# What a Nanobody Needs at a Fungal Lectin Surface

The target is the Ricin B-like lectin from *Morchella*, shown as a sequence that may be one domain of it.

Target sequence: MGSRPLDDGVYFITNDKHRNHALTSLDNNAMAMEMASSRWELQFDPAVGAYECKHLNSGLVLDLEGGRGDPGTNIITYPAHGGQNQRWKIEKLDQGSFSVQSVQRPNLYMTAITDNSHYIINVIGGERTTSPRARWHFRKV

Starting binder, a nanobody: DVQLVESGGGLVQPGGSLRLSCAASESSISPYLMAWYRQGPGEQRELVAVISSSGEAYYADSVKGRFTISRDNAKNMVYLLMSNLRPEDTAVYYCNRFNGGPWGQGTQVTVSS

Modelled complex:
């Protein structure tokens, strides 16, 4: 009974704190932006019990940069290589949101940073938190 | 890593203009999102503007319409043209990759009558 809360498929992904901002990739960086069309293909990897998340327009996958374990480590997009820093445990939370946890660094969760900007909000590996900045909504396409 | 040196700051009256420069070395900036940040007295460092590798620019609401970020990949340079400056623009300005590090010393901009 593995924890597999999402079917394989294509999703729009939005941040719970920033509901108008979708996860996207620009210049190999993952971020939350006011852009309507970034699609992510989720593929469950049963050997790890976790997902690969591919940005369909670029073909690159969500990646914890350098596999570093420090809070604030950037989340990027990178060519797929099968590494644990490209594998994400996705768990259902309350109110239809999800956490996205690095397999390689289980202390780190995909988190939109606190920022005064309203247009581009970077996404990093953050420590476990109840903040809506670390909660994500997946809407199947 | 890219090494970055900011310059072009100074003392200017309200309504004035300044052009900040960011000289990069060690590595090319051309594949990266580049950004200007600023830190006012007693403030957290905040994002001012971002420019993509293809030249698309994004701005904080407080500077939109007054500041222009640009880049010259061939010269490995990033610029911030600041117009119609206000006292609240007083800060140390830093250039970096978007969410990059380490930080340079920055360049001080002071807007005062």
């Amino acid at each position: 009974m593995g924890s597999r809360p999402l079917d394989d498929g294509v999703y729009f992904i939005t941040n719970d704190k920033h509901r108008n901002h979708a996860l996207t990739s620009l210049d190999n960086n993952a971020m939350a932006m006011e852009m309507a069309s970034s699609r992510w293909e989720l593929q469950f990897d049963p050997a790890v019990g976790a997902y690969e998340c591919k940005h369909l327009n670029s073909g690159l996958v969500l990646d914890l940069e350098g596999g570093r374990g420090d809070p604030g480590t950037n989340i990027i997009t990178y060519p797929a290589h099968g590494g644990q820093n490209q594998r994400w445990k996705i768990e259902k939370l309350d109110q239809g949101s999800f956490s996205v946890q690095s397999v390689q660094r289980p202390n780190l969760y995909m988190t939109a940073i606190t920022d005064n900007s309203h247009y581009i909000i970077n996404v990093i590996g953050g420590e476990r938190t109840t903040s809506p900045r670390a909660r994500w909504h997946f809407r199947k396409v | 890593d890219v090494q970055l040196v900011e310059s072009g700051g100074g003392l200017v009256q309200p309504g004035g203009s300044l052009r900040l420069s960011c000289a990069a070395s060690e590595s090319s900036i051309s594949p990266y999102l580049m950004a200007w940040y600023r830190q006012g007295p007693g403030e957290q460092r905040e994002l001012v503007a971002v420019i993509s590798s293809s030249g698309e620019a994004y701005y904080a609401d407080s500077v939109k319409g007054r500041f222009t970020i640009s880049r010259d990949n061939a010269k490995n340079m990033v610029y911030l043209l600041m117009s119609n400056l206000r006292p609240e623009d007083t800060a140390v300005y830093y250039c970096n990759r978007f969410n990059g590090g380490p930080w340079g010393q920055g360049t001080q901009v002071t807007v005062s009558s």

Every structure and every binding outcome described here is computed, not measured.

## 1. L33F and S53L

The first round makes two substitutions in the binder. In CDR1, L33F replaces a leucine that sits against the target's Leu26 and Asp27. In CDR2, S53L replaces a serine that hydrogen-bonds to the target's Asp27 through both its backbone and its side chain.

In this binder, L33F with S53L is predicted to reduce binding greatly, so the starting design remains the baseline. The model settles on no reliable placement for either new side chain. One likely factor is that leucine has no hydroxyl to replace the one lost from Ser53.

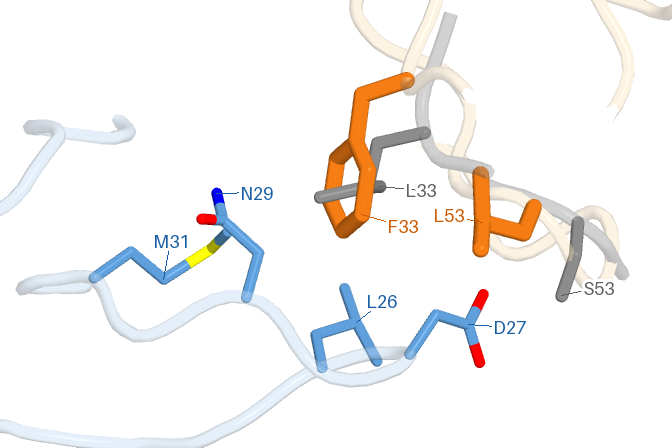
Close-up of L33F and S53L near target residues Leu26, Asp27, Asn29 and Met31, with old side chains in gray, new ones in orange and the target in blue. Each close-up shows one of several predicted models, with close polar atoms joined by dashes; the text goes by what most predictions agree on, which may be fewer bonds.

## 2. L33I, F98W and N99G

L33I revisits the CDR1 leucine over the target's Leu26 and Asp27. In CDR3, F98W replaces a phenylalanine that lies against the target's Met31, Ile120 and Asn122, and N99G replaces an asparagine that both hydrogen-bonds to and packs against Asn122.

If the binder takes on all three substitutions, its engagement with the target will likely be severely impaired. The baseline is unchanged, and no new contacts can be read with confidence. Glycine has no side chain to stand in for that of Asn99, which may be part of the loss.

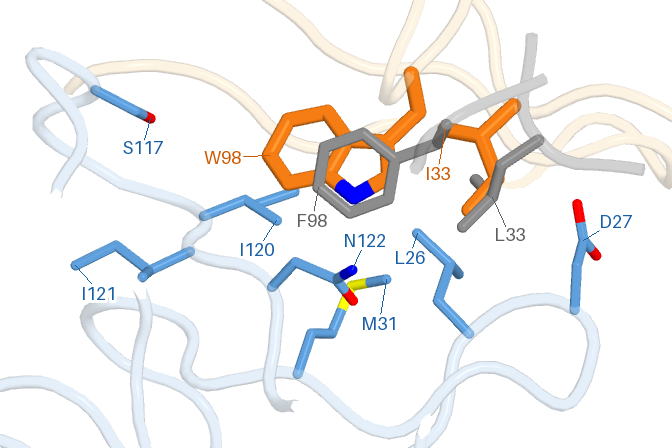
Close-up of L33I and F98W near target residues Leu26, Asp27, Met31, Ser117, Ile120, Ile121 and Asn122.

## 3. Y58T, Y59R and F98Y

Two neighboring CDR2 tyrosines change here. Tyr58 packs against the target's Leu26, Met33 and Ile120, while Tyr59 only grazes Tyr119. Y58T and Y59R join F98Y, which alters the CDR3 phenylalanine facing Met31, Ile120 and Asn122.

Compared with the baseline, the triple variant is computed to be far worse, and it is set aside. Its side chains have no dependable modelled positions. F98Y keeps the aromatic ring but adds a polar hydroxyl, perhaps unwelcome beside the target's greasy Met31 and Ile120.

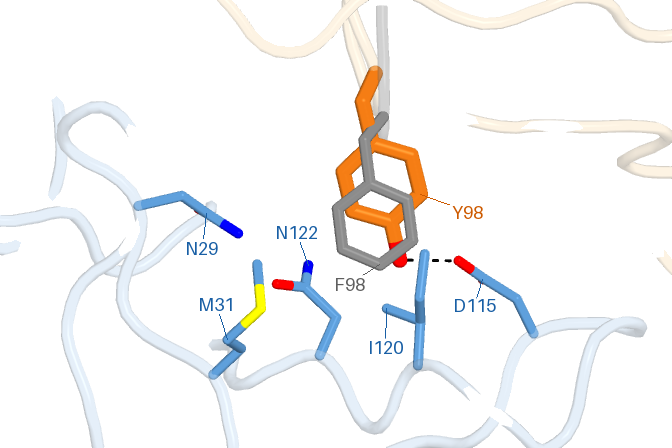
Close-up of F98Y near target residues Asn29, Met31, Asp115, Ile120 and Asn122.

## 4. Y32L and N99D

Y32L changes a CDR1 tyrosine with only slight contact to the target's Asp27. N99D changes the CDR3 asparagine that hydrogen-bonds to and packs against Asn122.

Probably, Y32L and N99D together leave the binder holding the target much less tightly, and the baseline stands. The model gives no trustworthy new contacts. Aspartate is close to asparagine in size but carries a negative charge, which may suit this spot poorly.

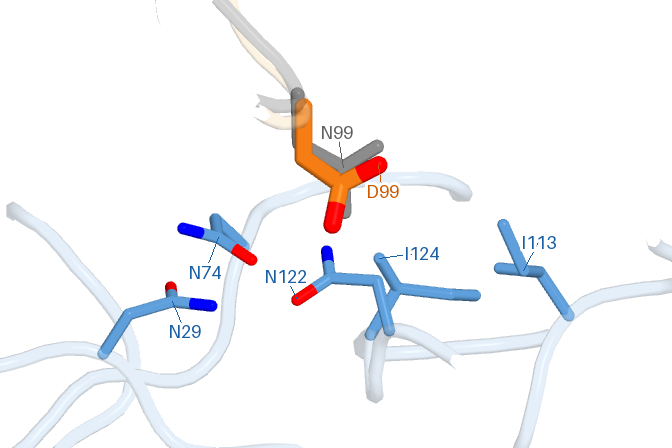
Close-up of N99D, laid onto the earlier design's pose, near target residues Asn29, Asn74, Ile113, Asn122 and Ile124.

## 5. Y59L and F98Y

F98Y returns, again at the CDR3 phenylalanine that covers the target's Met31, Ile120 and Asn122. Its partner is now Y59L, at the CDR2 tyrosine that lightly touches Tyr119.

Carrying Y59L and F98Y, the binder is predicted to form a weaker interaction with the target than the baseline does, so neither is kept. The new placements are again uncertain. The added hydroxyl at position 98 remains a plausible cost, but Y59L could also contribute.

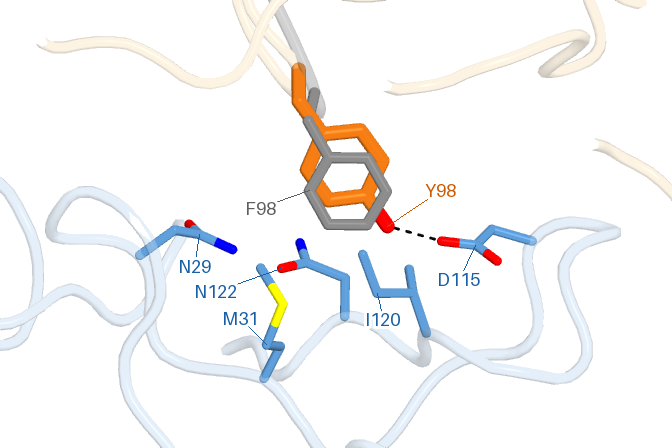
Close-up of F98Y near target residues Asn29, Met31, Asp115, Ile120 and Asn122.

## 6. L33Y and V50N

L33Y puts a tyrosine at the CDR1 position that meets the target's Leu26 and Asp27. V50N changes a CDR2 valine that packs against Ile120.

In this binder, L33Y with V50N is expected to reduce binding by a large margin, and the baseline holds. No firm pose emerges for either residue. Asparagine's polar amide is probably a poor exchange for valine beside the hydrophobic Ile120.

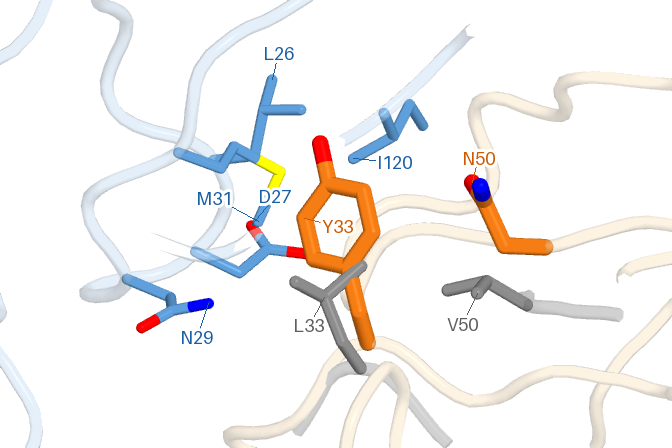
Close-up of L33Y and V50N near target residues Leu26, Asp27, Asn29, Met31 and Ile120.

## 7. P31A and N99F

P31A trims a CDR1 proline that has marginal contact with the target's Asp27. N99F replaces the CDR3 asparagine, with its hydrogen bond to and packing against Asn122, by a large aromatic residue.

If the binder takes on P31A and N99F, its engagement with the target will likely be enhanced. Both are carried forward in a new baseline. Ala31 still has only marginal contact with Asp27, while Phe99 gives up the hydrogen bond but packs against both Asn74 and Asn122. The larger side chain's broader contact may compensate.

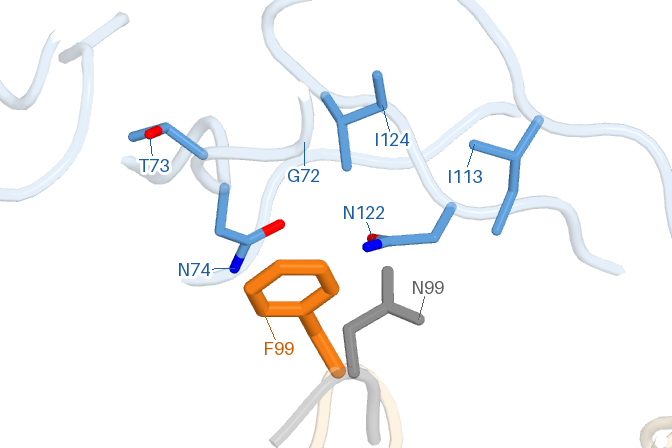
Close-up of N99F near target residues Gly72, Thr73, Asn74, Ile113, Asn122 and Ile124.

## 8. L33M and F98L

In the new baseline, Leu33 packs against the target's Leu26, Asp27 and Met31, and Phe98 against Met31, Ile120 and Asn122. L33M and F98L alter both.

Compared with the baseline, this pair is predicted to be worse, so both substitutions are dropped. Met33 keeps all three of its predecessor's contacts. Leu98 keeps only Ile120, although the binder's Phe99 also gains contact there. The smaller, non-aromatic leucine probably covers less of the target, which makes F98L the likelier culprit without proving it.

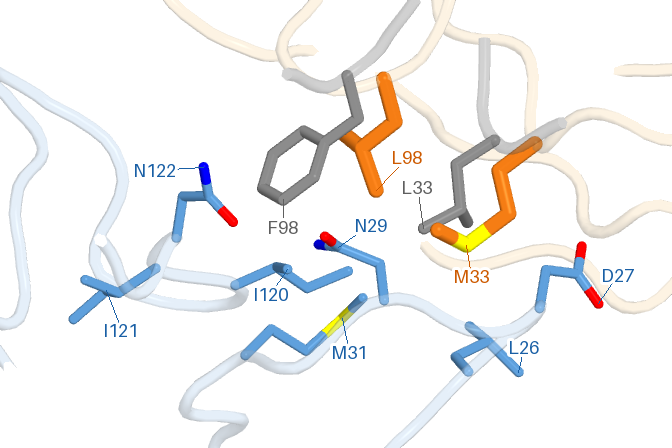
Close-up of L33M and F98L near target residues Leu26, Asp27, Asn29, Met31, Ile120, Ile121 and Asn122.

## 9. S52L and Y58P

Both substitutions fall in CDR2. Ser52 packs against the target's Leu26, and Tyr58 reaches Leu26, Met33, Tyr119 and Ile120. S52L enlarges the first side chain, while Y58P removes an aromatic ring from the second.

Probably, S52L and Y58P together leave the binder gripping the target far less tightly, and the baseline stays put. The new side chains have no reliable placement, so the contacts do not explain the result or separate the two effects.

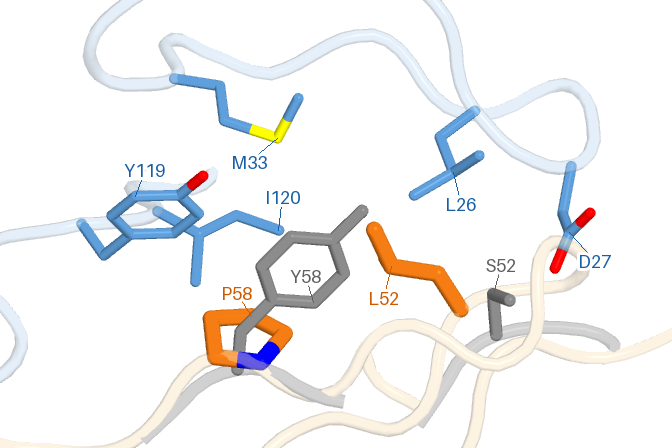
Close-up of S52L and Y58P, laid onto the earlier design's pose, near target residues Leu26, Asp27, Met33, Tyr119 and Ile120.

## 10. L33I and S52G

L33I is back, at the CDR1 leucine touching the target's Leu26, Asp27 and Met31. S52G strips the side chain from the CDR2 serine that packs against Leu26.

Carrying L33I and S52G, the binder is modelled as forming a much weaker interaction than the baseline, which therefore remains. Neither residue is confidently placed. Glycine's missing side chain may cost contact with Leu26, though L33I could matter too.

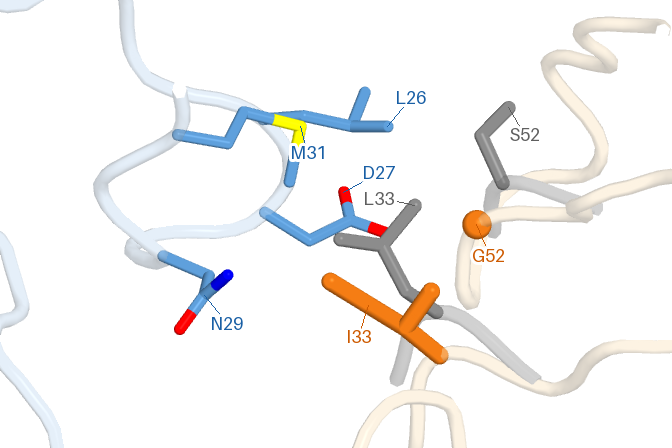
Close-up of L33I and S52G near target residues Leu26, Asp27, Asn29 and Met31.

## 11. A31T and S53T

A31T alters the CDR1 alanine at the edge of contact with the target's Asp27. S53T alters the CDR2 serine that hydrogen-bonds to the same aspartate through backbone and side chain.

In this binder, A31T with S53T is predicted to reduce binding sharply, leaving the baseline as it was. The new contacts are unresolved. Threonine retains a hydroxyl, so the extra bulk at position 53 may be what fits badly.

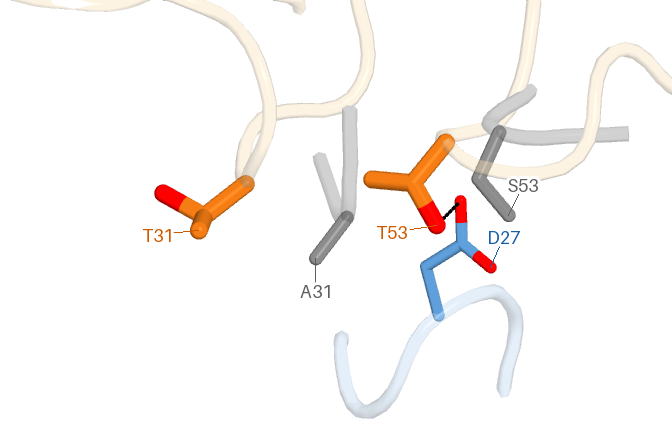
Close-up of A31T and S53T near target residue Asp27.

## 12. S53P and F98L

S53P tests the same CDR2 serine and its paired hydrogen bonds to the target's Asp27. F98L again replaces the CDR3 phenylalanine that packs against Met31, Ile120 and Asn122.

If the binder takes on S53P and F98L, its engagement with the target will likely be badly impaired, and the baseline does not move. No confident arrangement replaces the old one. Proline lacks serine's hydroxyl, so the side-chain hydrogen bond cannot be kept, a probable contributor alongside F98L.

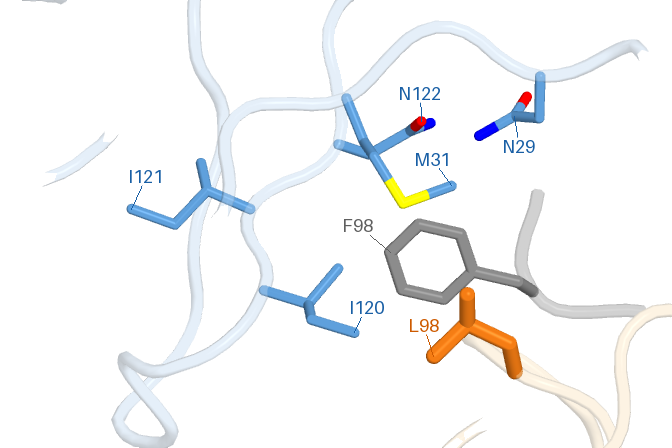
Close-up of F98L near target residues Asn29, Met31, Ile120, Ile121 and Asn122.

## 13. Y58P and F99T

Y58P again replaces the CDR2 tyrosine that contacts the target's Leu26, Met33, Tyr119 and Ile120. F99T replaces the CDR3 phenylalanine that packs against Asn74 and Asn122.

Compared with the baseline, this pair is predicted to be better, and both substitutions enter the new baseline. Pro58 keeps Tyr119 and Ile120 but loses Leu26 and Met33. Thr99 shifts to Asn29, which the binder's Leu33 now touches as well. These contacts are traded rather than clearly increased, so they do not fully explain the gain.

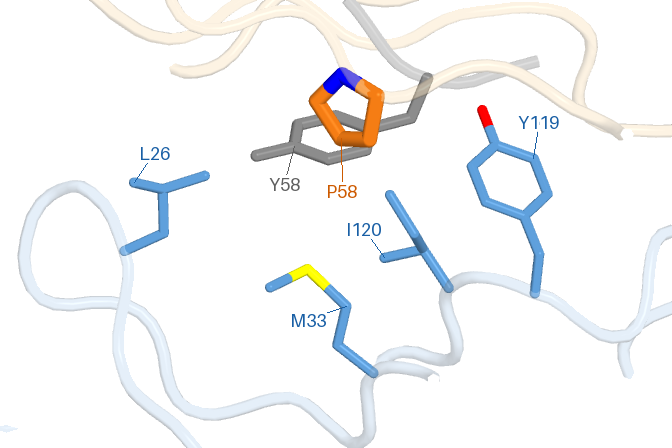
Close-up of Y58P near target residues Leu26, Met33, Tyr119 and Ile120.

## 14. V50M and S53G

V50M lengthens the CDR2 valine that packs against the target's Ile120. S53G removes the side chain of the serine that hydrogen-bonds twice to Asp27.

Probably, V50M and S53G leave the binder holding the target less tightly, so the baseline is retained. Met50 contacts Leu26 and Met31 instead of Ile120. Gly53 keeps the backbone hydrogen bond to Asp27, but without a side chain it must lose the other, a likely part of the cost.

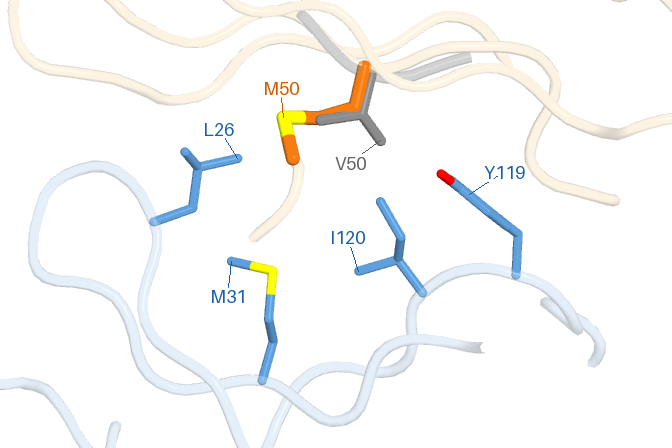
Close-up of V50M near target residues Leu26, Met31, Tyr119 and Ile120.

## 15. L33M, S52L and S54K

L33M changes the CDR1 leucine, now packed against the target's Leu26, Asp27 and Asn29. In CDR2, S52L enlarges the serine against Leu26, and S54K replaces a serine with no lasting target contact.

Carrying these three substitutions, the binder is predicted to form a far stronger interaction than the baseline, and all three are carried forward. Met33 packs against Asp27 and Met31, Leu52 against Leu26 and Asp27, while Lys54 finds no stable partner. Elsewhere, the binder's Leu47 and Val50 gain backbone hydrogen bonds to His118 and Tyr119, and Leu47 also packs against His118. Leucine's larger hydrophobic side chain probably helps at position 52, but the three effects are not separated.

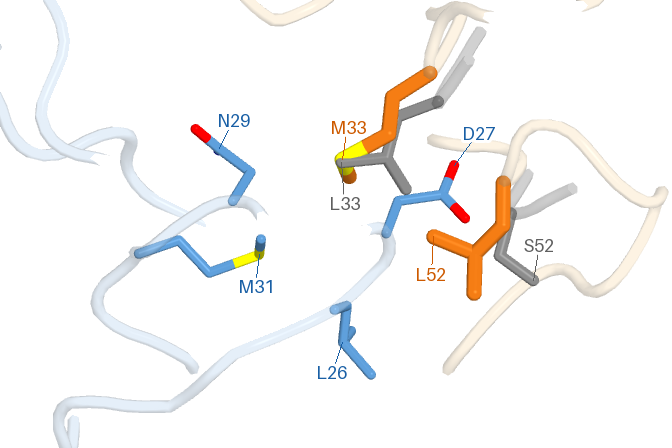
Close-up of L33M and S52L near target residues Leu26, Asp27, Asn29 and Met31.

## 16. Y59L and F98N

Y59L returns at the CDR2 tyrosine that brushes the target's Tyr119. F98N replaces the CDR3 phenylalanine, which now packs against Met31, Ile120, Ile121 and Asn122, with a small polar residue.

In this binder, Y59L with F98N is predicted to reduce binding drastically, so the baseline is kept. Leu59 still only brushes Tyr119. Asn98 makes a backbone hydrogen bond to Asn122 but loses the packing. The binder's Met33 gains Leu26, whereas Leu47 loses Tyr119 and Val50 loses both its hydrogen bond to Tyr119 and its packing on Ile120. A small polar side chain is probably a poor substitute for phenylalanine here.

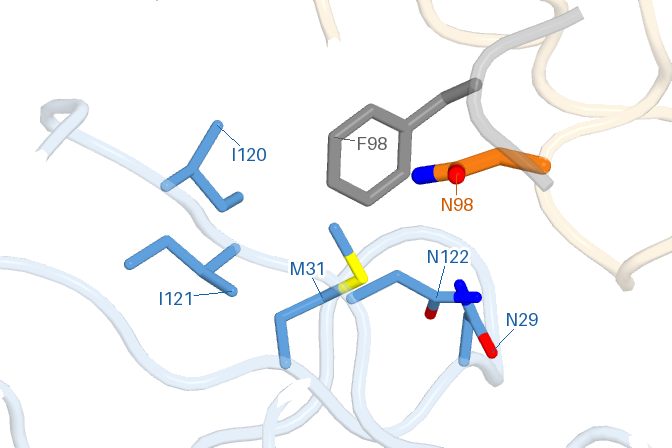
Close-up of F98N near target residues Asn29, Met31, Ile120, Ile121 and Asn122.

## The overall best design

The best design is the baseline set in round 15, predicted to bind far better than the start. It combines P31A, L33M, S52L, S54K, Y58P and N99T.

Final binder sequence: DVQLVESGGGLVQPGGSLRLSCAASESSISAYMMAWYRQGPGEQRELVAVILSKGEAPYADSVKGRFTISRDNAKNMVYLLMSNLRPEDTAVYYCNRFTGGPWGQGTQVTVSS

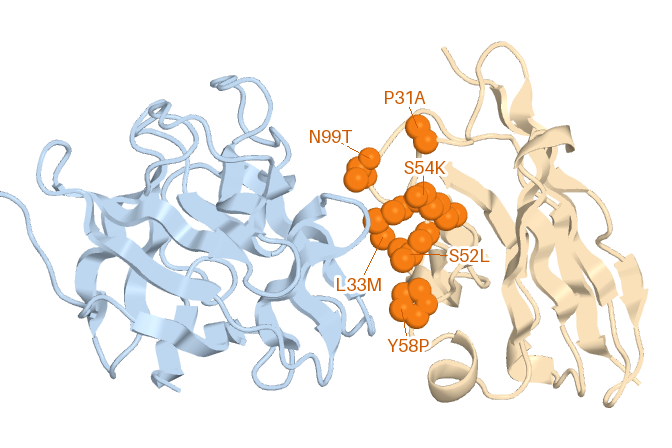
The whole final complex, with the target in pale blue, the binder in pale orange and the side chains that differ from the start as orange spheres.

## What this target wants from a binder

The predictions favor a hydrophobic center with a few well-kept hydrogen bonds. Position 98 wants phenylalanine, packed against the target's Met31, Ile120, Ile121 and Asn122. Tyrosine, tryptophan, leucine and asparagine there all appear in losing combinations, though never alone.

Position 53 wants serine, which bonds to Asp27 through backbone and side chain. Leucine, threonine, proline and glycine all accompany losses. Position 50 favors valine over asparagine or methionine, with the same caution about companions.

Position 33 favors a flexible, unbranched methionine or the original leucine. Phenylalanine, tyrosine and isoleucine appear only in losing sets. Position 52 seems to welcome leucine against Leu26 and Asp27, but S52L also features in a heavy loss, so its value may depend on its surroundings. The same holds for proline at position 58. Position 99 accepts phenylalanine or threonine in improved designs, while glycine and aspartate accompany losses.

The unchanged framework residues Leu47 and Val63 add contacts around His118 and Tyr119 and are worth preserving. Above all, the predictions advise against putting polar side chains where Phe98 and Val50 pack, or giving up Ser53's hydrogen bonds to Asp27.